# Minibinder variants against a DUF2528 protein

A tryptophan on a β-strand of the target, a DUF2528 domain-containing protein from Oceanospirillaceae, meets side chains from both helix 2 and helix 3 of a 74-residue minibinder. All structures and binding effects here come from computation, not measurement.

Target: MTDRFPDLELYILNADPEAVLSWLQQDIGALEAIKTTEHLIQWHCQNSDGESMDIHLTFKAEKNFASLWFKQNKTPWDNDLSAGRRAFEVMGQEIRCSDSGWKEDSASDEGGWIKLNHNGEKPFSW

Starting binder: QNYDFEAMFENVEQTEEAHRQLFELATNYFLAVVDEKERAEDDNSPAMEEKVELAIYYAFTARRLLKEYRRRAQ

Predicted structure:
């Protein structure tokens, strides 16, 4: 297992793009909207070290979950689960992500996905 | 422009590079469909909406295949 994944992805239930923007600007840096459509928002940003990153928010990626993809991992998080925990803390919407960084073997037996909501962190299958 | 993603999903080589390339292709196709809809002044016809929905499905299926491959390879 690597210490830092080269890209990250989260799924956010009923994502509010203004809340996502606010969170990412707080934790990473100013985001510039490159494209905004009904299906997709693309942002570009630089972190506090001046490293550039492209971020995609794709609505309805799976049912009512939007996908938030950090195309280059220039974030403060090493893996999907670390980013997902912060997203849930800030926004309160259910988060789904890969079980990267999860130590419980039951998650690997259920396809490698974790959901985070007010009932805790649990493995699941789509 | 008429990719057979279902066949590609079934036949993708079990390597990191093959899965990454498939994900990249599906993602670029989705972005192209979004651009096509935008150029048509956000055409909401059933055919365009179906095309967008299918492109989303392909991109995120490819993403899942890549993530599952990486997990198996660890």
């Amino acid at each position: 297992m690597t210490d830092r994944f080269p890209d990250l992805e989260l799924y956010i239930l009923n994502a509010d793009p203004e809340a996502v923007l606010s969170w990412l600007q707080q934790d990473i840096g100013a985001l510039e909207a490159i494209k905004t459509t009904e299906h997709l928002i693309q942002w570009h940003c630089q972190n506090s070290d001046g490293e550039s990153m492209d971020i995609h928010l794709t609505f309805k990626a799976e049912k009512n979950f939007a996908s938030l993809w950090f195309k280059q991992n220039k974030t403060p998080w090493d893996n999907d689960l670390s980013a997902g925990r912060r997203a849930f803390e800030v926004m309160g919407q259910e988060i789904r992500c890969s079980d990267s960084g999860w130590k419980e073997d039951s998650a690997s037996d259920e396809g490698g996905w974790i959901k985070l909501n007010h009932n805790g962190e649990k493995p699941f299958s789509w | 422009q008429n990719y057979d993603f279902e066949a590609m999903f079934e036949n993708v080589e079990q390597t990191e590079e093959a899965h990454r390339q498939l994900f990249e292709l599906a993602t670029n196709y989705f972005l192209a469909v979004v651009d096509e809809k935008e150029r048509a002044e956000d055409d909401n016809s059933p055919a365009m909406e179906e095309k967008v929905e299918l492109a989303i499905y392909y991109a995120f299926t490819a993403r899942r295949l890549l993530k599952e491959y990486r997990r198996r390879a660890q």

Each round mutates the baseline, the best binder so far, which stays unchanged unless stated otherwise.

## The Thr37 strand and the Tyr11 patch

Round 1 tests V34Y+E38S+I56E. Binder Val34 rests on target Thr37, binder Glu38 pairs with target Lys35, and Ile56 contacts target Ala61. The variant underperforms badly in silico. No reliable binding mode emerges; crowding, a lost salt bridge or charge at a nonpolar contact could each contribute.

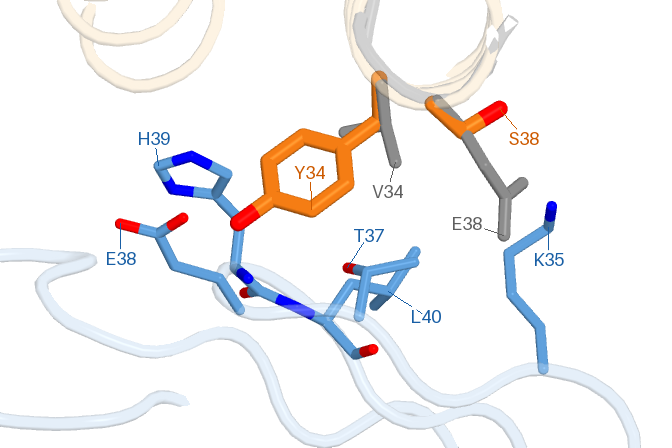
V34Y and E38S overlaid on the earlier pose near target Lys35 and Thr37, with old side chains gray, new ones orange and target residues blue. Dashes in these pictures mark polar contacts in a single prediction; a bond that most other predictions lack is treated as absent in the text.

In round 2, F60I+R64M replaces a phenylalanine lying against target Tyr11 and Ala61, and an arginine that pairs with target Glu62 and touches Trp113 and Trp126. This is expected to enhance affinity greatly and becomes the baseline. Ile60 keeps target Ala61, while Met64 spans all three aromatic residues. A smaller residue at 60 may let flexible methionine settle among the rings, though neither mutation is tested alone.

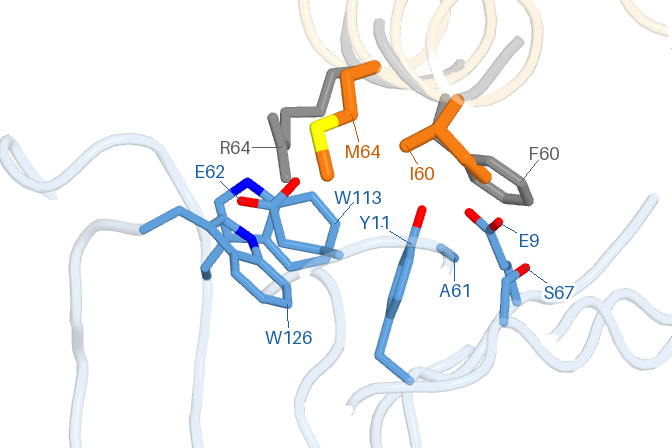
F60I and R64M among target Tyr11, Ala61, Trp113 and Trp126.

Round 3 introduces V34S+K37S+Q74S. Val34 contacts target Thr37, Lys37 engages target Glu38 and His39, and Gln74 grazes target Met1 and Phe5. Predicted affinity falls sharply. Ser34 hydrogen-bonds to target Thr37, but the other serines make no lasting contact, so one polar bond probably cannot replace the lost packing and salt bridge.

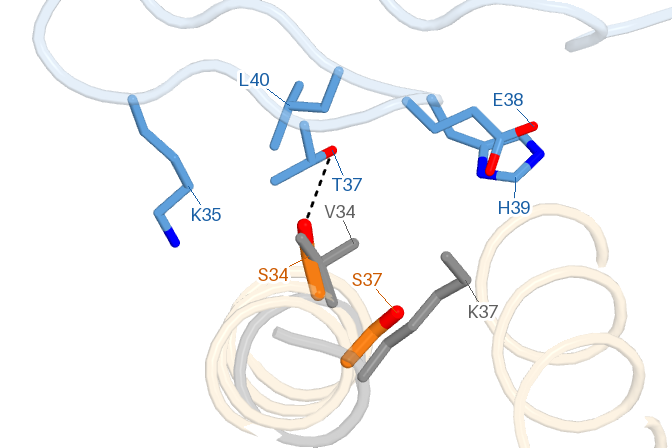
V34S and K37S beside target Thr37, Glu38 and His39.

Round 4 applies F23V+V34L+I60V to residues touching target Trp69, Thr37 and Ala61, respectively. The variant outperforms the baseline in silico, and all three mutations carry forward. Val23 retains target Trp69, Leu34 reaches target Lys35, His39 and Leu40, and Val60 touches target Tyr11 and Ala61. Better-matched nonpolar shapes plausibly help, but individual contributions are unresolved.

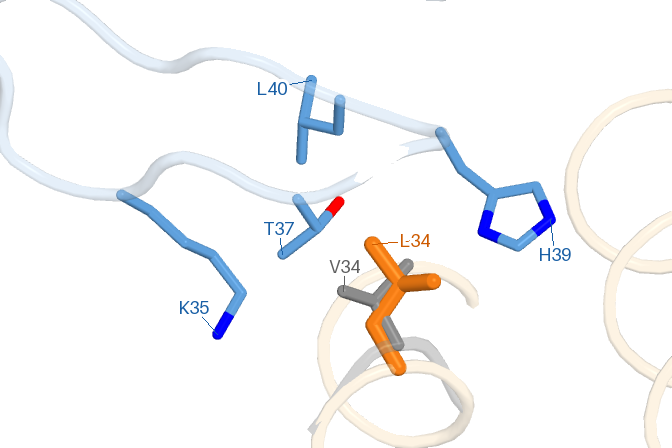
V34L near target Lys35, Thr37, His39 and Leu40.

## The acidic patch around Glu9

In round 5, I56Y+R63I+R70I alters Ile56, now on target Thr58, and arginines paired with target Glu9 and Asp7. Arg63 also contacts target Ser67 and Trp69. A large reduction in affinity is expected. The binder cannot be placed confidently, perhaps because isoleucines cannot complement the carboxylates or because tyrosine is too bulky.

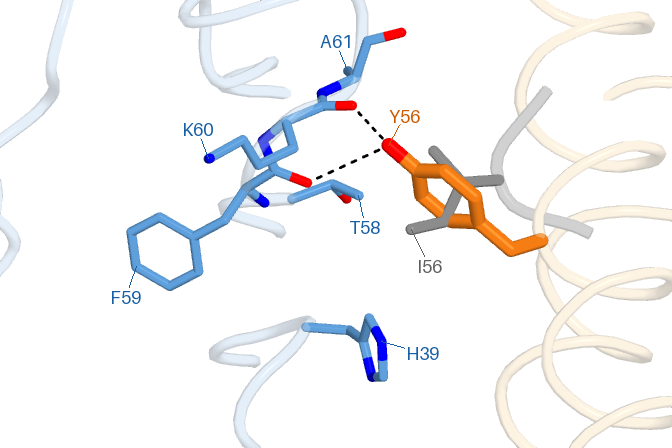
I56Y near target His39, Thr58 and Ala61.

Round 6 combines V60L+K67Y. Val60 sits on target Tyr11 and Ala61, while Lys67 pairs with target Glu9 and lies along Trp113. The combination underperforms by a wide margin in silico. Tyr67 keeps both partners, hydrogen-bonding to the glutamate, but Leu60 disengages and the binder shifts, losing salt bridges to target Lys35 and Glu38. Altered helix 3 packing may thus unsettle helix 2.

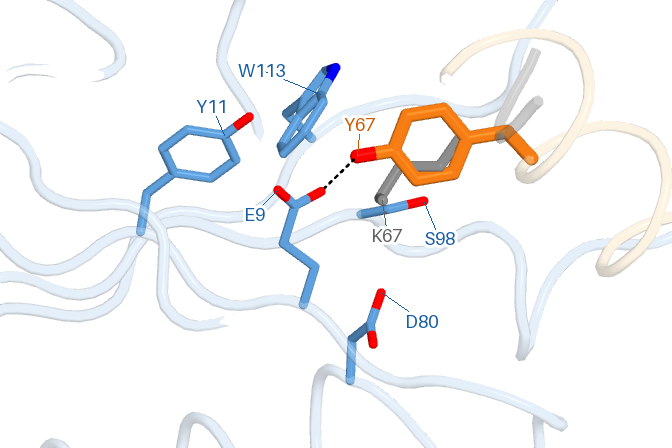
K67Y beside target Glu9, Asp80 and Trp113.

## The His39 loop and the Gly112 flank

Round 7 tests E49Y+Q74Y. Glu49 hydrogen-bonds to target His39 near the like-charged target Glu38, and Gln74 brushes target Met1. Predicted affinity is essentially unchanged. Tyr49 contacts both loop residues and Tyr74 reaches target Phe5, but these peripheral contacts apparently add little.

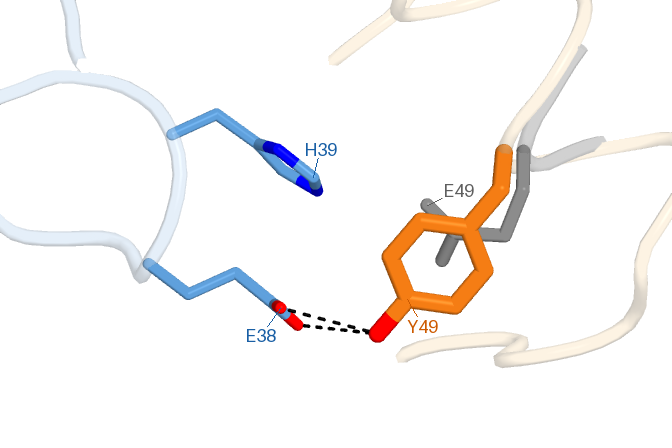
E49Y beside target Glu38 and His39.

In round 8, L34Y+V52Q replaces the leucine on target Lys35, His39 and Leu40, and a valine on the same histidine. The pair is expected to reduce affinity. Tyr34 touches target Thr37 and hydrogen-bonds to His39, while Gln52 loses contact. Binder Lys37 and Glu49 also release the histidine, suggesting a poorer fit around this loop.

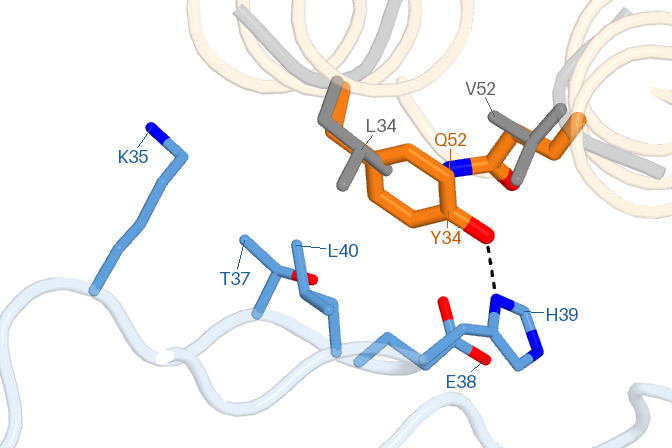
L34Y and V52Q around target Thr37, His39 and Leu40.

Round 9 introduces F30N+L31Y+R71Y. Phe30 covers target Leu40 and Thr58, Leu31 skims target Leu40 and Gln42, and Arg71 bonds to target Ser98, Asp99 and the Gly111–Gly112 backbone. The variant underperforms severely in silico. Its placement is uncertain; losing the phenyl ring's nonpolar cover is one possible cause.

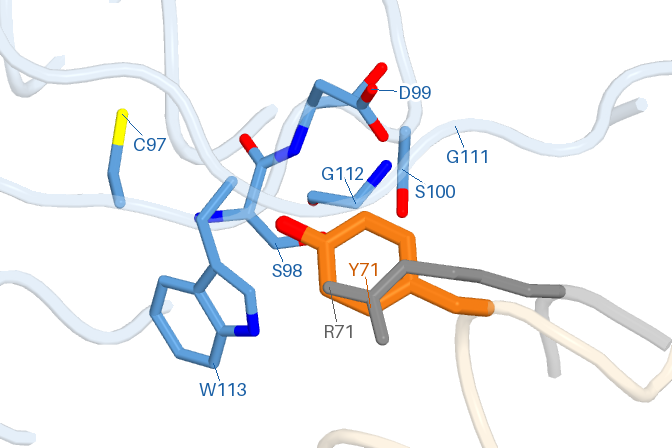
R71Y overlaid on the earlier pose near target Ser98, Asp99 and Gly112.

## The periphery and the Pro6 edge

Round 10 applies A32N+M48L to residues without persistent target contacts. The result is about level with the baseline in silico. Neither replacement engages the target, which probably explains the tolerance.

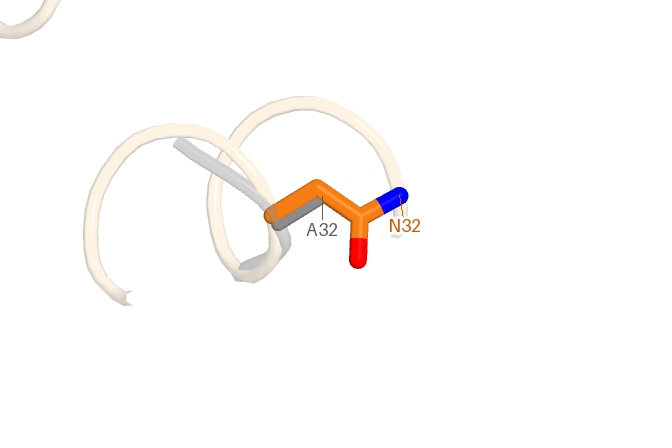
A32N, with no target residue near enough to draw.

In round 11, R20M+E24D changes an arginine resting on target Pro6 and a glutamate paired with target Lys71. Little change in affinity is expected. Met20 loses contact and the shorter Asp24 only grazes the lysine, suggesting that both original interactions are dispensable.

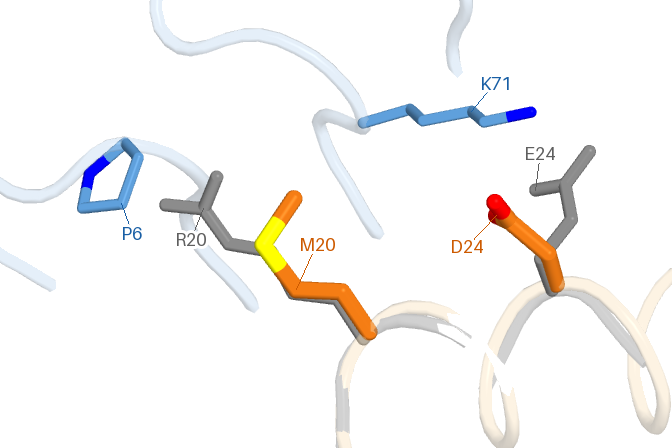
R20M and E24D near target Pro6 and Lys71.

## The Leu40 and Ala61 surfaces

Round 12 tests L34N+K37Y. Leu34 lies against target Lys35, His39 and Leu40, while Lys37 pairs with target Glu38 and touches His39. Predicted affinity drops steeply. No dependable complex results, possibly because polar asparagine suits the leucine's niche poorly and tyrosine lacks lysine's charge.

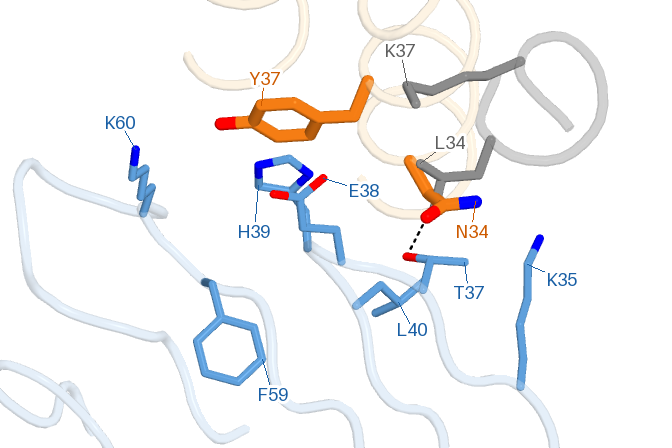
L34N and K37Y near target Glu38, His39 and Leu40.

Round 13 combines V60W+R63T, replacing the valine on target Tyr11 and Ala61 and the arginine linking target Glu9, Ser67 and Trp69. This variant greatly underperforms in silico. Its contacts cannot be assigned, but an indole may overfill the space, and threonine cannot reproduce arginine's reach or charge.

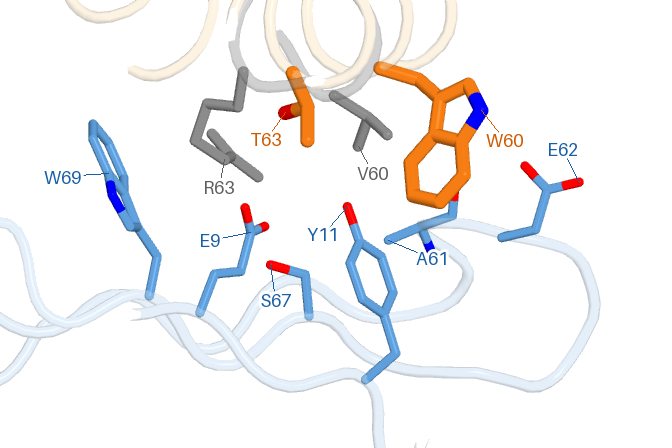
V60W and R63T overlaid on the earlier pose near target Glu9, Tyr11, Ala61 and Trp69.

## The Lys35 and Trp113 margins

In round 14, D35E+E38W changes binder Asp35, which forms a salt bridge with target Lys35, and binder Glu38, which only brushes it. Computed affinity stays about the same. Glu35 makes glancing contact and Trp38 nothing persistent, so this bridge appears to matter little.

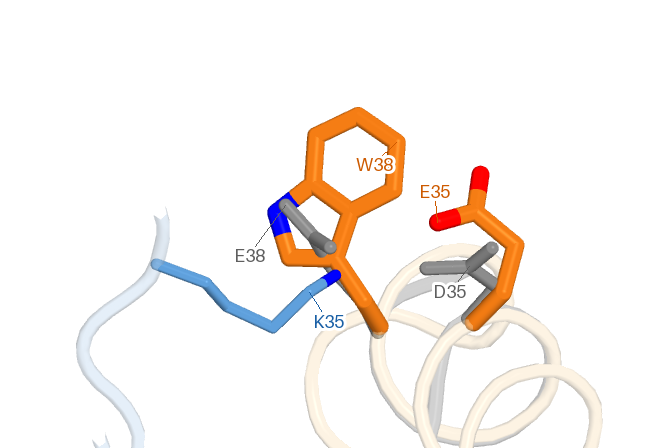
D35E and E38W beside target Lys35.

Round 15 introduces D43P+K51R+M64R. Only Met64 steadily touches the target, at Tyr11, Trp113 and Trp126. The variant roughly matches the baseline in silico. Arg64 keeps both tryptophans, and the other replacements remain unengaged. Either long side chain seems adequate at 64, hinting that removing Phe60 mattered more in round 2.

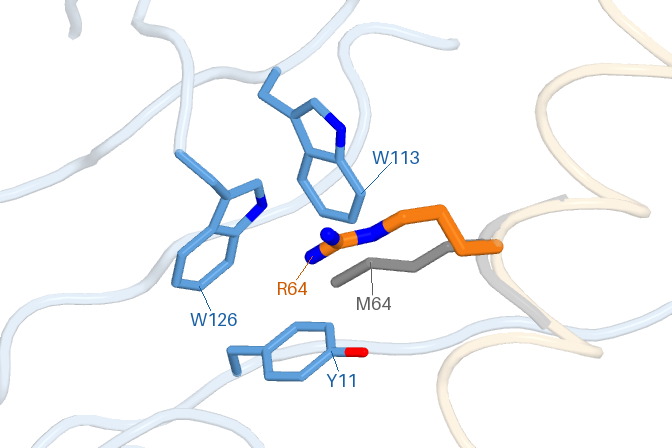
M64R among target Tyr11, Trp113 and Trp126.

Round 16 applies E38Q+E49N+R71Y. Binder Glu38 grazes target Lys35, Glu49 bonds to target His39, and Arg71 engages target Ser98, Asp99, Gly111 and Gly112. No appreciable affinity change is predicted. Gln38 stays marginal and Asn49 disengages, while Tyr71 lies on the glycines and hydrogen-bonds to the target Ser108 backbone. This tolerance points toward F30N or L31Y as the likelier problem in round 9.

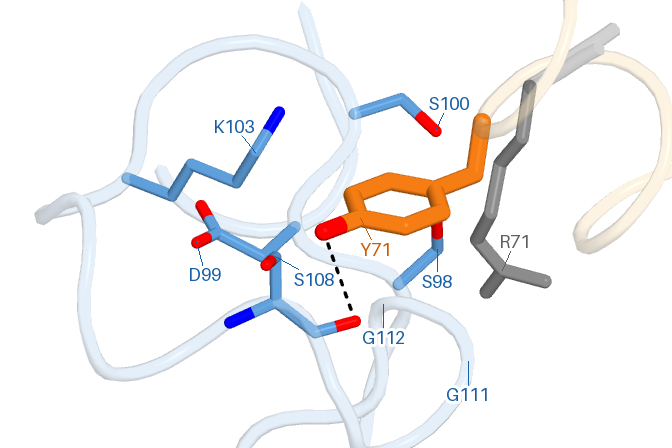
R71Y near target Ser108, Gly111 and Gly112.

## The sheet around Trp69

Round 17 tests T27Y+F30P, where Thr27 rests on target Trp69 and Phe30 on target Leu40 and Thr58. The pair is expected to reduce affinity greatly. No trustworthy arrangement is found; proline probably distorts helix 2 while removing the ring, and tyrosine may crowd the tryptophan.

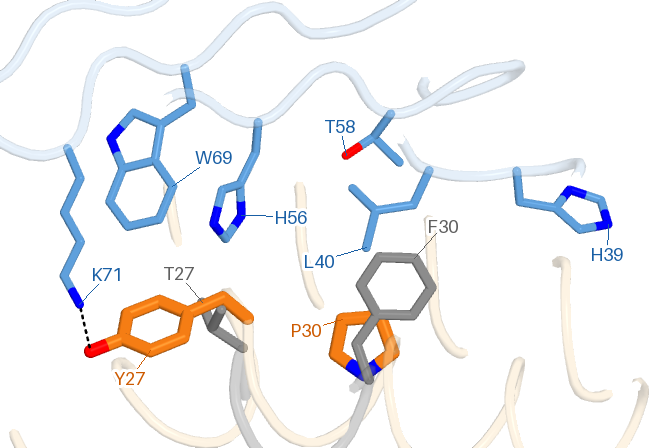
T27Y and F30P near target Leu40, Thr58 and Trp69.

## The whole interface

The best design is the round 4 variant, which differs from the start by F23V+V34L+F60V+R64M and far outperforms it in silico, with a confidently modelled interface.

Final binder: QNYDFEAMFENVEQTEEAHRQLVELATNYFLAVLDEKERAEDDNSPAMEEKVELAIYYAVTARMLLKEYRRRAQ

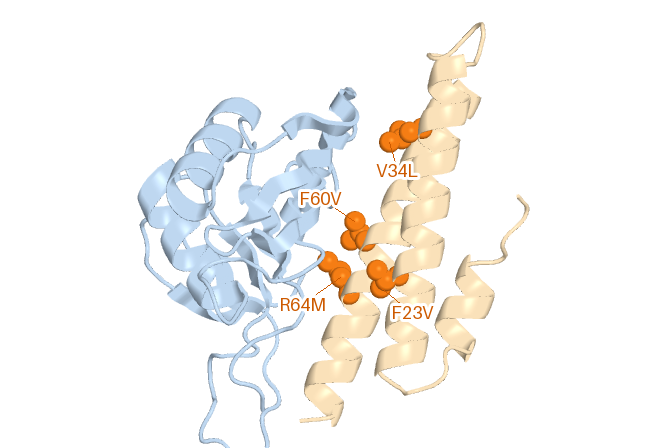
The final complex, with the target pale blue, the binder pale orange and side chains differing from the start as orange spheres.

The predictions favor closely fitted nonpolar contacts bordered by positive charge. On binder helix 2, that means compact Val23 and Thr27 against target Trp69, Phe30 over target Leu40 and Thr58, and aliphatic Leu34 with Lys37 at the target's Glu38–His39 loop. On helix 3, they favor nonpolar Val52 and Ile56, a small β-branched residue at 60, and methionine or arginine at 64 against target Trp113 and Trp126. Binder Arg63, Lys67 and Arg70 complement target Glu9 and Asp7.

Variants with polar or aromatic residues at 34, bulky rings at 60, lost helix 3 charges facing these acids, or asparagine or proline at 30 are disfavored, although the combined mutations make each assignment an inference. Binder positions 20, 24, 35, 49, 71 and 74 accept some substitutions with little predicted gain or loss.